Shaping a nanobody against a Roseobacter DUF3775 protein

The target is a DUF3775 domain-containing protein from an uncultured Roseobacter species, and the sequence here may be just one domain of it. The site combines helices with neighbouring loops, offering hydrophobic, polar and charged groups.

Target sequence: MLDIAVTKVAQIILYGHEIDRAEAELRGFLETLNEDECHSLIAIMWIGRDSFSADEYSEALETAKREAVTPTADYLIGTPHFADHLEAGLELLGTSASDAEQSLL

Starting nanobody: QVQLQESGGGLVQPGGSLRLSCIASGRTFGIDDNGWFRQVPGKERTFVSGINTESDLTYYVNSVKGRFTISRDRAKNTVYLQMNSLKPEDTAVYYCAAFDIERIKSYWGQGTQVTVSS

Modelled complex:
Amino acid sequence: MLDIAVTKVAQIILYGHEIDRAEAELRGFLETLNEDECHSLIAIMWIGRDSFSADEYSEALETAKREAVTPTADYLIGTPHFADHLEAGLELLGTSASDAEQSLL
Amino acid sequence: QVQLQESGGGLVQPGGSLRLSCIASGRTFGIDDNGWFRQVPGKERTFVSGINTESDLTYYVNSVKGRFTISRDRAKNTVYLQMNSLKPEDTAVYYCAAFDIERIKSYWGQGTQVTVSS
Repeated sequence: MLDIAVTKVAQIILYGHEIDRAEAELRGFLETLNEDECHSLIAIMWIGRDSFSADEYSEALETAKREAVTPTADYLIGTPHFADHLEAGLELLGTSASDAEQSLL
Repeated sequence: QVQLQESGGGLVQPGGSLRLSCIASGRTFGIDDNGWFRQVPGKERTFVSGINTESDLTYYVNSVKGRFTISRDRAKNTVYLQMNSLKPEDTAVYYCAAFDIERIKSYWGQGTQVTVSS
């Protein structure tokens, strides 16, 4: 079970696809997230970029709690292809990123 | 293992400049993020600036934007923080940090003191 609502992750992905225009909106949205949500978001991205397998979600989450020291918005936005990583991470964790994104359009 | 060594701290007058260096040694291949943090005695360590090692995108806390510049020299495994227009409130111990996504671990240097005449 993810510690961030899938619809929040989908919103972040949609902003990421338009990052040239939507960075300020994305940063504002990320600043509304609590620590548990931020750690879940980072874990999902790490799974999507193949740093952890989907079976390792709990380990990725605990690692984010211990080791993710850079502010979440800066780290996420600074990571090349972060929106694609989040999409892949959701799919690997058994959630349709496409369906969640469509629900917001 | 990754080891980080800061240098370049010291005493300067308000309006002055310093350049901090952070040299990384060991197995640095997996580092995906470098940053600078600072700590005033009795307070928590706070973020100052960071750089993504793949994209070279940089980020800064608002209080240092326009005054501080983070950069890196890949050949030397060194990250720099150019600090201009220094203010007394910039006085702190400055720490270099690195996150290694391959080993799933953050690394820290021992810190370098920056004192702006106060």

Numbering runs sequentially along each chain, without an antibody scheme. No affinity measurements support what follows, as every structure and outcome is a prediction.

At the start, the nanobody's CDR1 meets the target's R49, T70 and Y75, while CDR2 lies along T70, D74, G78 and P80. CDR3 reaches W46, S51, F52, T63 and E67, and the framework covers V69 and P71. Each variant is built on the current lead and compared with it. Mutations are always in the binder.

What happens with D to Y at position 33 in CDR1 and I to V at position 101 in CDR3? The variant is predicted to bind far worse and is dropped. In the lead, D33 hydrogen-bonds to the target's T70 and rests against Y75, while I101 lies on W46 and S51. No reliable pose emerges. Tyrosine may be too bulky, or valine too short.

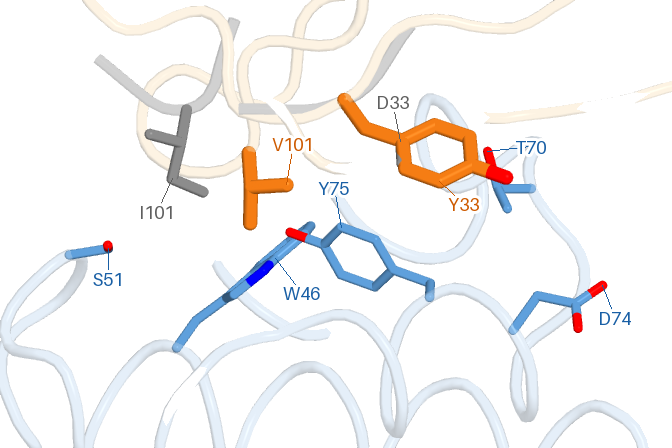
D to Y at 33 and I to V at 101, overlaid on the earlier pose near W46, S51, T70 and Y75, with old side chains gray, new ones orange and target residues blue. These views use one predicted model apiece and draw its polar contacts as dashes; only those that persist from model to model count as bonds in the text.

How does the design fare with D to Y at position 32 in CDR1 and F to I at position 99 in CDR3? It underperforms badly in silico. D32 forms a salt bridge with the target's R49 and a hydrogen bond to Y75, and F99 sits against W46 and E67. The variant gives up both a charge and a broad hydrophobic face and cannot be placed with confidence, though either loss could be responsible.

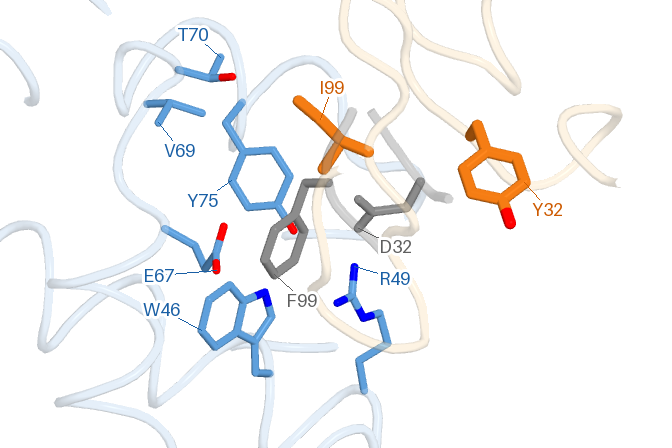
D to Y at 32 and F to I at 99, near the target's W46, R49, E67 and Y75.

What about D to Q at position 32 with S to L at position 106 in CDR3? This pair is predicted to weaken binding greatly, so the starting design remains the lead. Glutamine cannot form a salt bridge with the target's R49, and leucine lacks the hydroxyl that S106 offers to E67. With no trustworthy pose, the two effects cannot be separated.

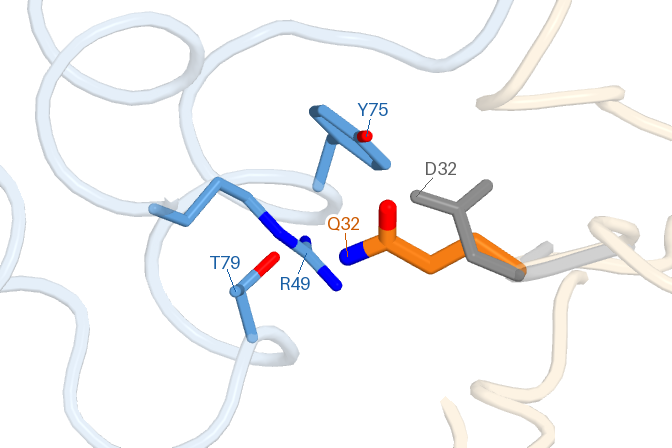
D to Q at 32, overlaid on the earlier pose beside R49, Y75 and T79.

What follows from N to F at position 34 in CDR1 and L to I at position 57 in CDR2? The variant is predicted to bind better and becomes the current lead, carrying both mutations forward. Neither residue at 34 touches the target consistently, and isoleucine rests on the target's G78 just as leucine does. Elsewhere, the binder's S106 gains a hydrogen bond to the backbone of E67. The effect may be indirect, perhaps through loop support, and neither mutation can take sole credit.

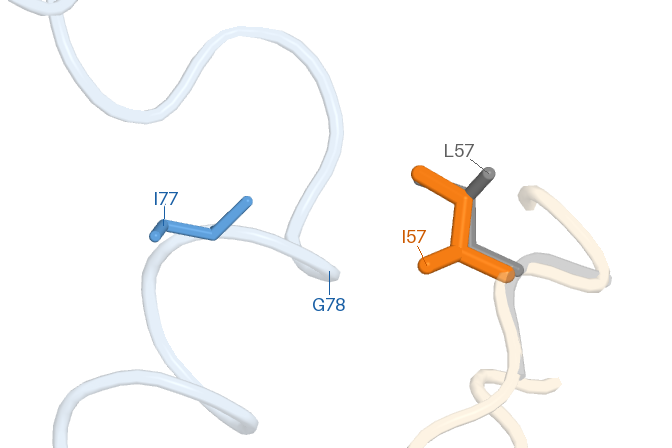
L to I at 57, beside the target's I77 and G78.

How does D to T at position 33 do alone? It is predicted to bind worse and is not kept. Threonine only grazes the target's T70 and Y75, losing the hydrogen bond to T70. Being small and polar is apparently not enough, and the reach or charge of aspartate probably matters.

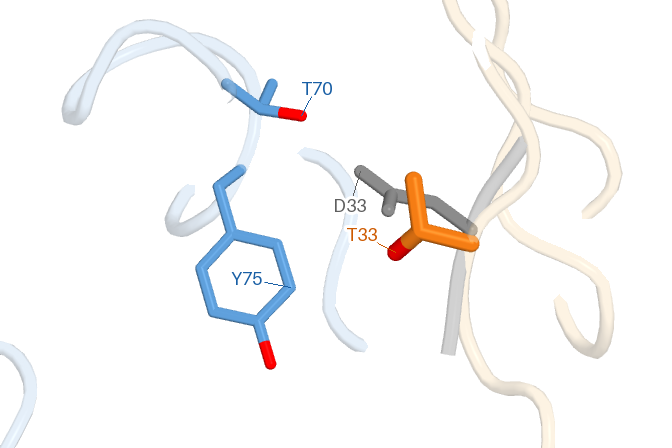
D to T at 33, beside the target's T70 and Y75.

Suppose the mutations are D to P at position 32 and D to A at position 33? Predicted binding is much weaker. Neither new side chain can reproduce the aspartates' polar links to the target's R49, Y75 and T70, and proline also restricts the loop backbone. Together these losses may explain why no dependable pose appears.

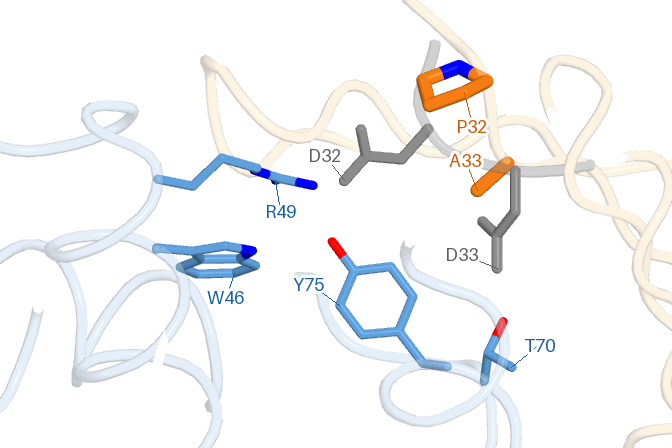
D to P at 32 and D to A at 33, overlaid on the earlier pose near R49, T70 and Y75.

What does D to N at position 32 do? The variant is predicted to bind far worse. Asparagine merely brushes the target's R49 and Y75, the pose shifts, and the binder's S106 loses its bond to the E67 backbone. Since asparagine is nearly the shape of aspartate but neutral, the negative charge seems to be what anchors this loop.

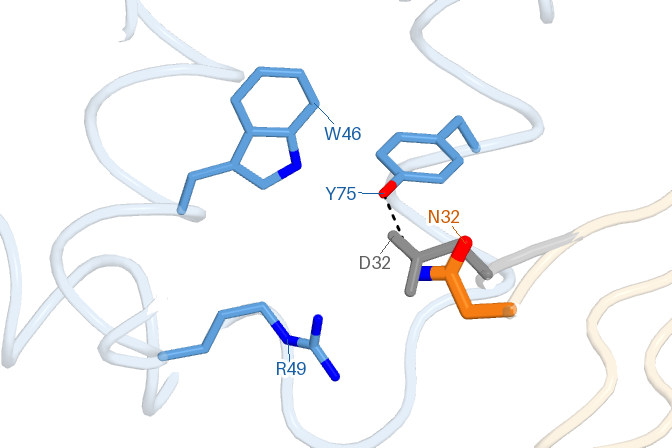
D to N at 32, beside the target's W46, R49 and Y75.

And S to L at position 106 by itself? It underperforms the lead by a wide margin in silico, with no convincing pose. S106 bonds to the target's E67 through both backbone and side chain. Leucine removes the hydroxyl and adds greasy bulk beside a charged group, which probably disrupts this close pairing. That alone could account for the earlier variant containing it.

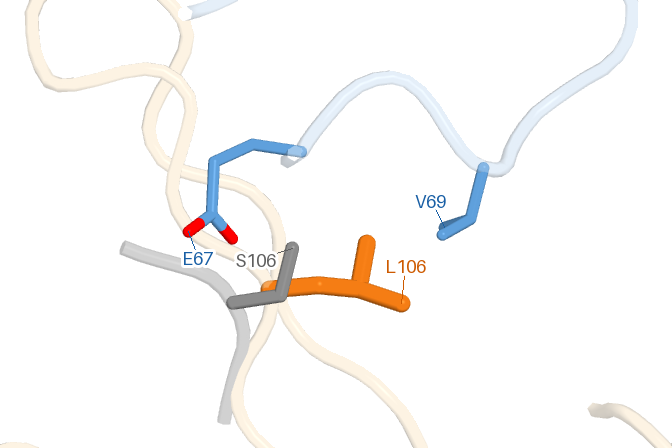
S to L at 106, overlaid on the earlier pose near E67 and V69.

Where does D to R at position 32 lead? It is predicted to weaken binding sharply. No pose is reliable, but a long, positive side chain replaces the salt-bridge partner of the target's R49, so repulsion and crowding are plausible causes.

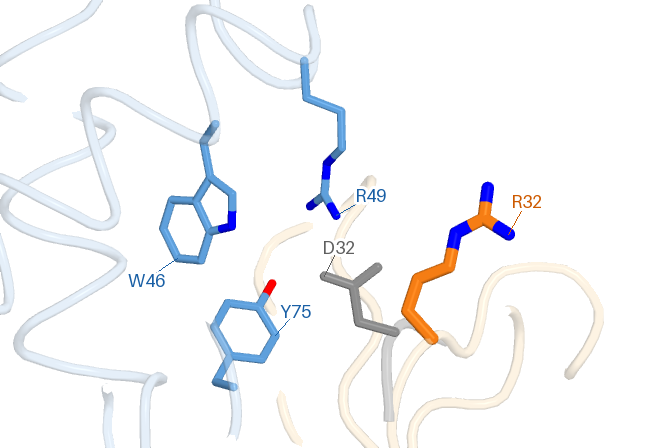
D to R at 32, overlaid on the earlier pose near W46, R49 and Y75.

What if D to T at position 33 is combined with I to R at position 57? The variant is predicted to bind far worse. T33 leans on the target's V69 and T70 without the hydrogen bond. R57 leaves G78 and forms a salt bridge with E23, but also approaches the like-charged R27. The binder's A97 and F99 gain contact with V69, and S106 with E67, while S55 loses G78 and P80 and Y59 loses T70. The new salt bridge seems poor compensation for a loosened CDR2.

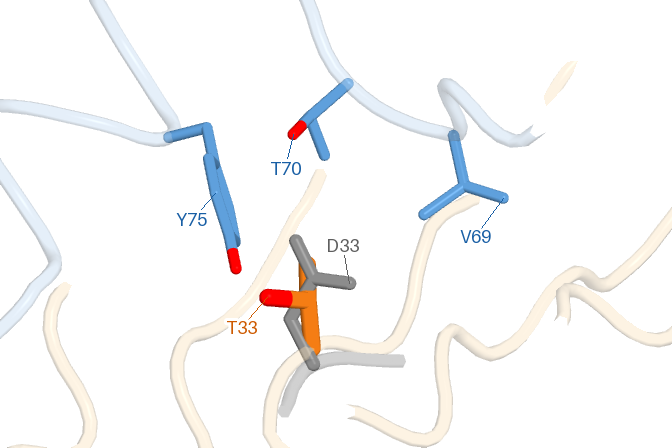
D to T at 33, beside the target's V69, T70 and Y75.

How about E to Q at position 54 in CDR2? Predicted binding is essentially unchanged, and the lead keeps E54. Both side chains lie against the target's P80, suggesting that this contact depends on their similar shape rather than on charge.

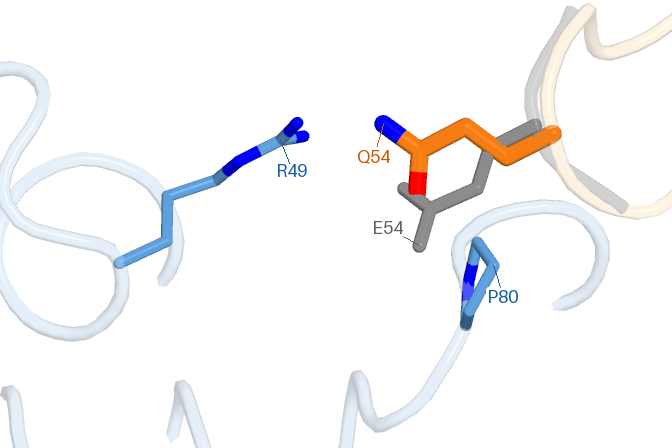
E to Q at 54, with the target's R49 and P80.

What comes of Y to G at position 59 in CDR2 and I to L at position 101? The pair underperforms severely in silico and yields no credible pose. Glycine removes the ring that covers the target's T70 and D74, while leucine alters the branching against W46 and S51. Losing the ring is the bigger chemical change, but its share is not isolated.

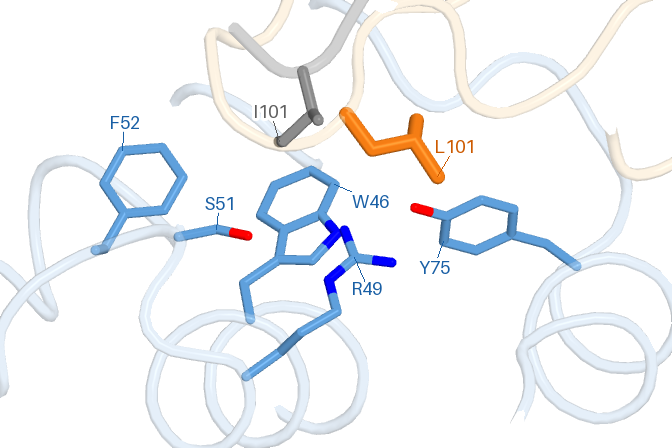
I to L at 101, overlaid on the earlier pose near W46, S51 and F52.

How do D to K at position 32 and I to L at position 57 fare? They are predicted to bind much worse, leaving the pose uncertain. Leucine already sits on the target's G78 in the starting design, so suspicion falls on lysine, which, like arginine, would face R49 with the same charge.

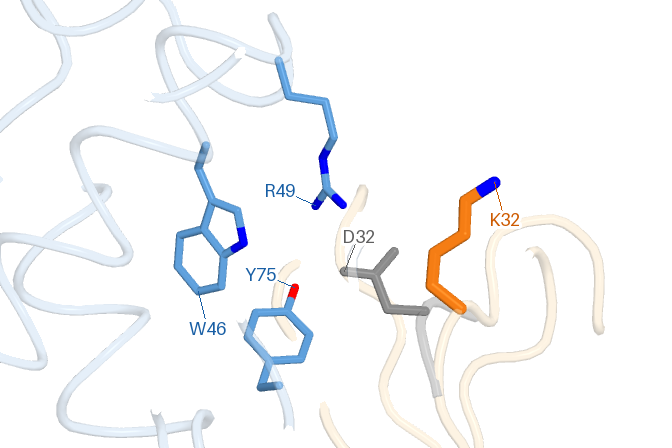
D to K at 32, overlaid on the earlier pose near W46, R49 and Y75.

What is the effect of I to Y at position 57 with I to V at position 101? The variant is predicted to bind worse and is set aside. Y57 keeps the target's G78, adds I77 and hydrogen-bonds to E23 and R27. V101 stays on W46 but trades S51 for F52. The contacts do not clearly explain the decline, and added hydrogen bonds evidently guarantee no predicted gain.

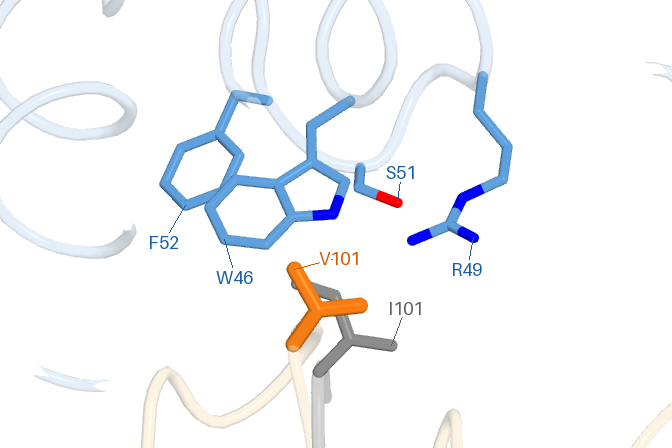
I to V at 101, beside the target's W46, S51 and F52.

What happens with I to K at position 101? It is predicted to weaken binding drastically, and no settled pose is found. Isoleucine gives the target's W46 a compact hydrophobic partner. Lysine is flexible and charged, and probably suits neither that ring nor the nearby R49.

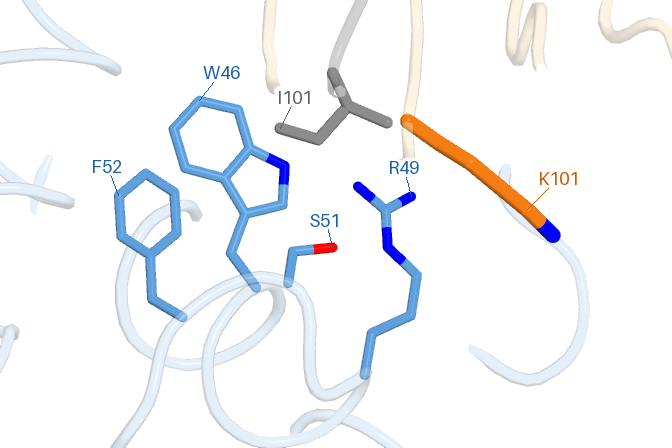
I to K at 101, overlaid on the earlier pose near W46, R49, S51 and F52.

And Y to F at position 59 with S to W at position 106? The variant is predicted to bind far worse. The pose shifts, with W106 on the target's Y75 instead of E67, and F59 away from T70 and D74, just skimming P80. The binder's I104 picks up W46, but D32 no longer rests on Y75, D33 loses its bond to T70 and S55 leaves P80. Bulk at 106 is a likely cause, given the leucine result, though the missing tyrosine hydroxyl may contribute.

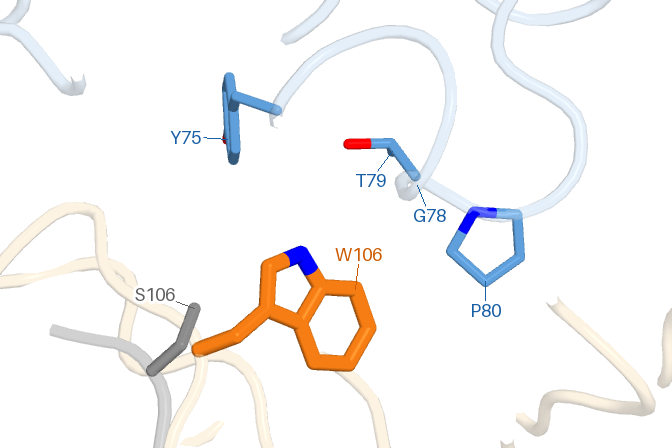
S to W at 106, with the old binder overlaid on the new pose near Y75, G78, T79 and P80.

How does CDR3 respond to I to Q at position 104 and K to N at position 105? The design underperforms heavily in silico and has no reliable pose. I104 lies against the target's F52 and T63, whereas K105 has only a glancing contact with E67. A polar residue at 104 may fit poorly, or the lysine's charge may matter more than its contact suggests.

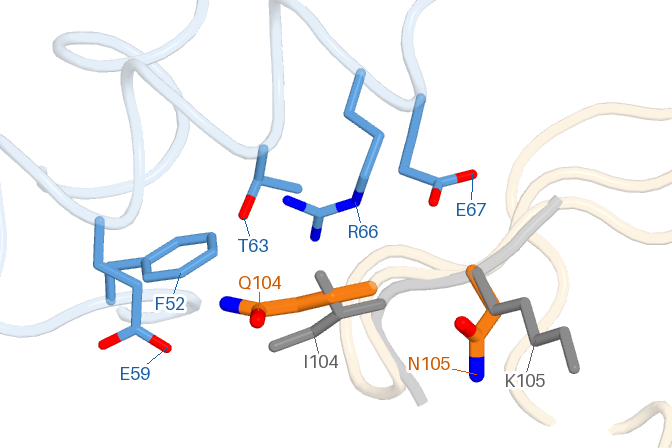
I to Q at 104 and K to N at 105, overlaid on the earlier pose near F52, T63 and E67.

What about I to P at position 104? The variant outperforms the current lead in silico and replaces it. Proline keeps the contact with the target's T63 and gives up F52, so extra contact at this position does not explain the gain. Its rigid ring may hold CDR3 in a shape that suits the site.

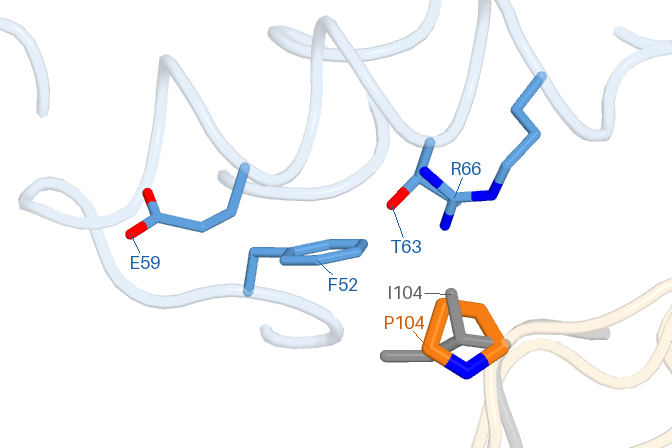
I to P at 104, beside the target's F52, T63 and R66.

What does Y to L at position 59 bring? It is predicted to bind far worse and is discarded. Tyrosine spreads across the target's T70 and D74, whereas the leucine variant cannot be docked with confidence. Hydrophobicity alone seems insufficient, so the flat ring, its hydroxyl or both probably matter.

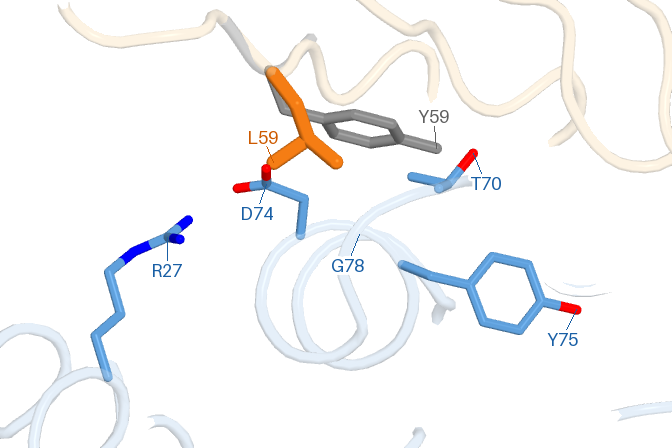
Y to L at 59, overlaid on the earlier pose near T70, D74, Y75 and G78.

The best design overall carries N to F at position 34, L to I at position 57 and I to P at position 104. It is predicted to bind far better than the start, with a confidently modelled interface.

Final nanobody: QVQLQESGGGLVQPGGSLRLSCIASGRTFGIDDFGWFRQVPGKERTFVSGINTESDITYYVNSVKGRFTISRDRAKNTVYLQMNSLKPEDTAVYYCAAFDIERPKSYWGQGTQVTVSS

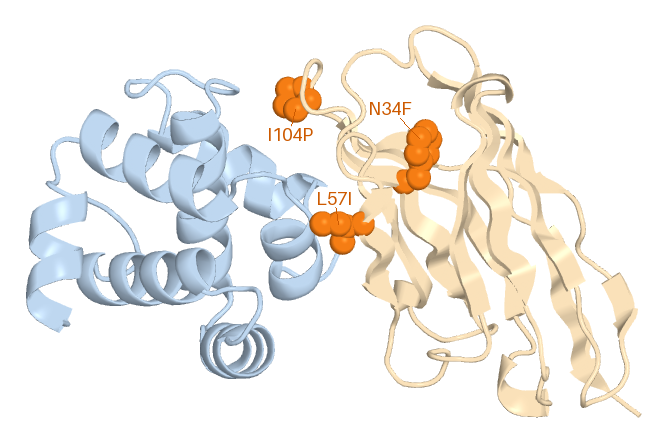
The whole final complex, with the target pale blue, the binder pale orange and the side chains that differ from the start as orange spheres.

For this target, the predictions favor aspartate at binder position 32, facing R49 and Y75, and another at 33, bonding to T70. They favor a small polar serine at 106 against E67, tyrosine at 59 over T70 and D74, and a compact hydrophobic residue, preferably isoleucine, at 101 against W46. Proline is preferred at 104 beside T63. F34 and I57 are supported as a pair, while position 54 accepts glutamate or glutamine against P80.

The modelled interface also relies on binder residues never tested alone: F99 on the target's W46 and E67, N52 and S55 bonding to the G78 backbone, and framework F37, F47 and W108 covering V69 to P71. The predictions argue against neutral or positive residues at 32, bulky ones at 106, lysine at 101 and leucine at 59. Reaching from 57 toward the target's E23 and R27 brings no predicted benefit in the combinations tried.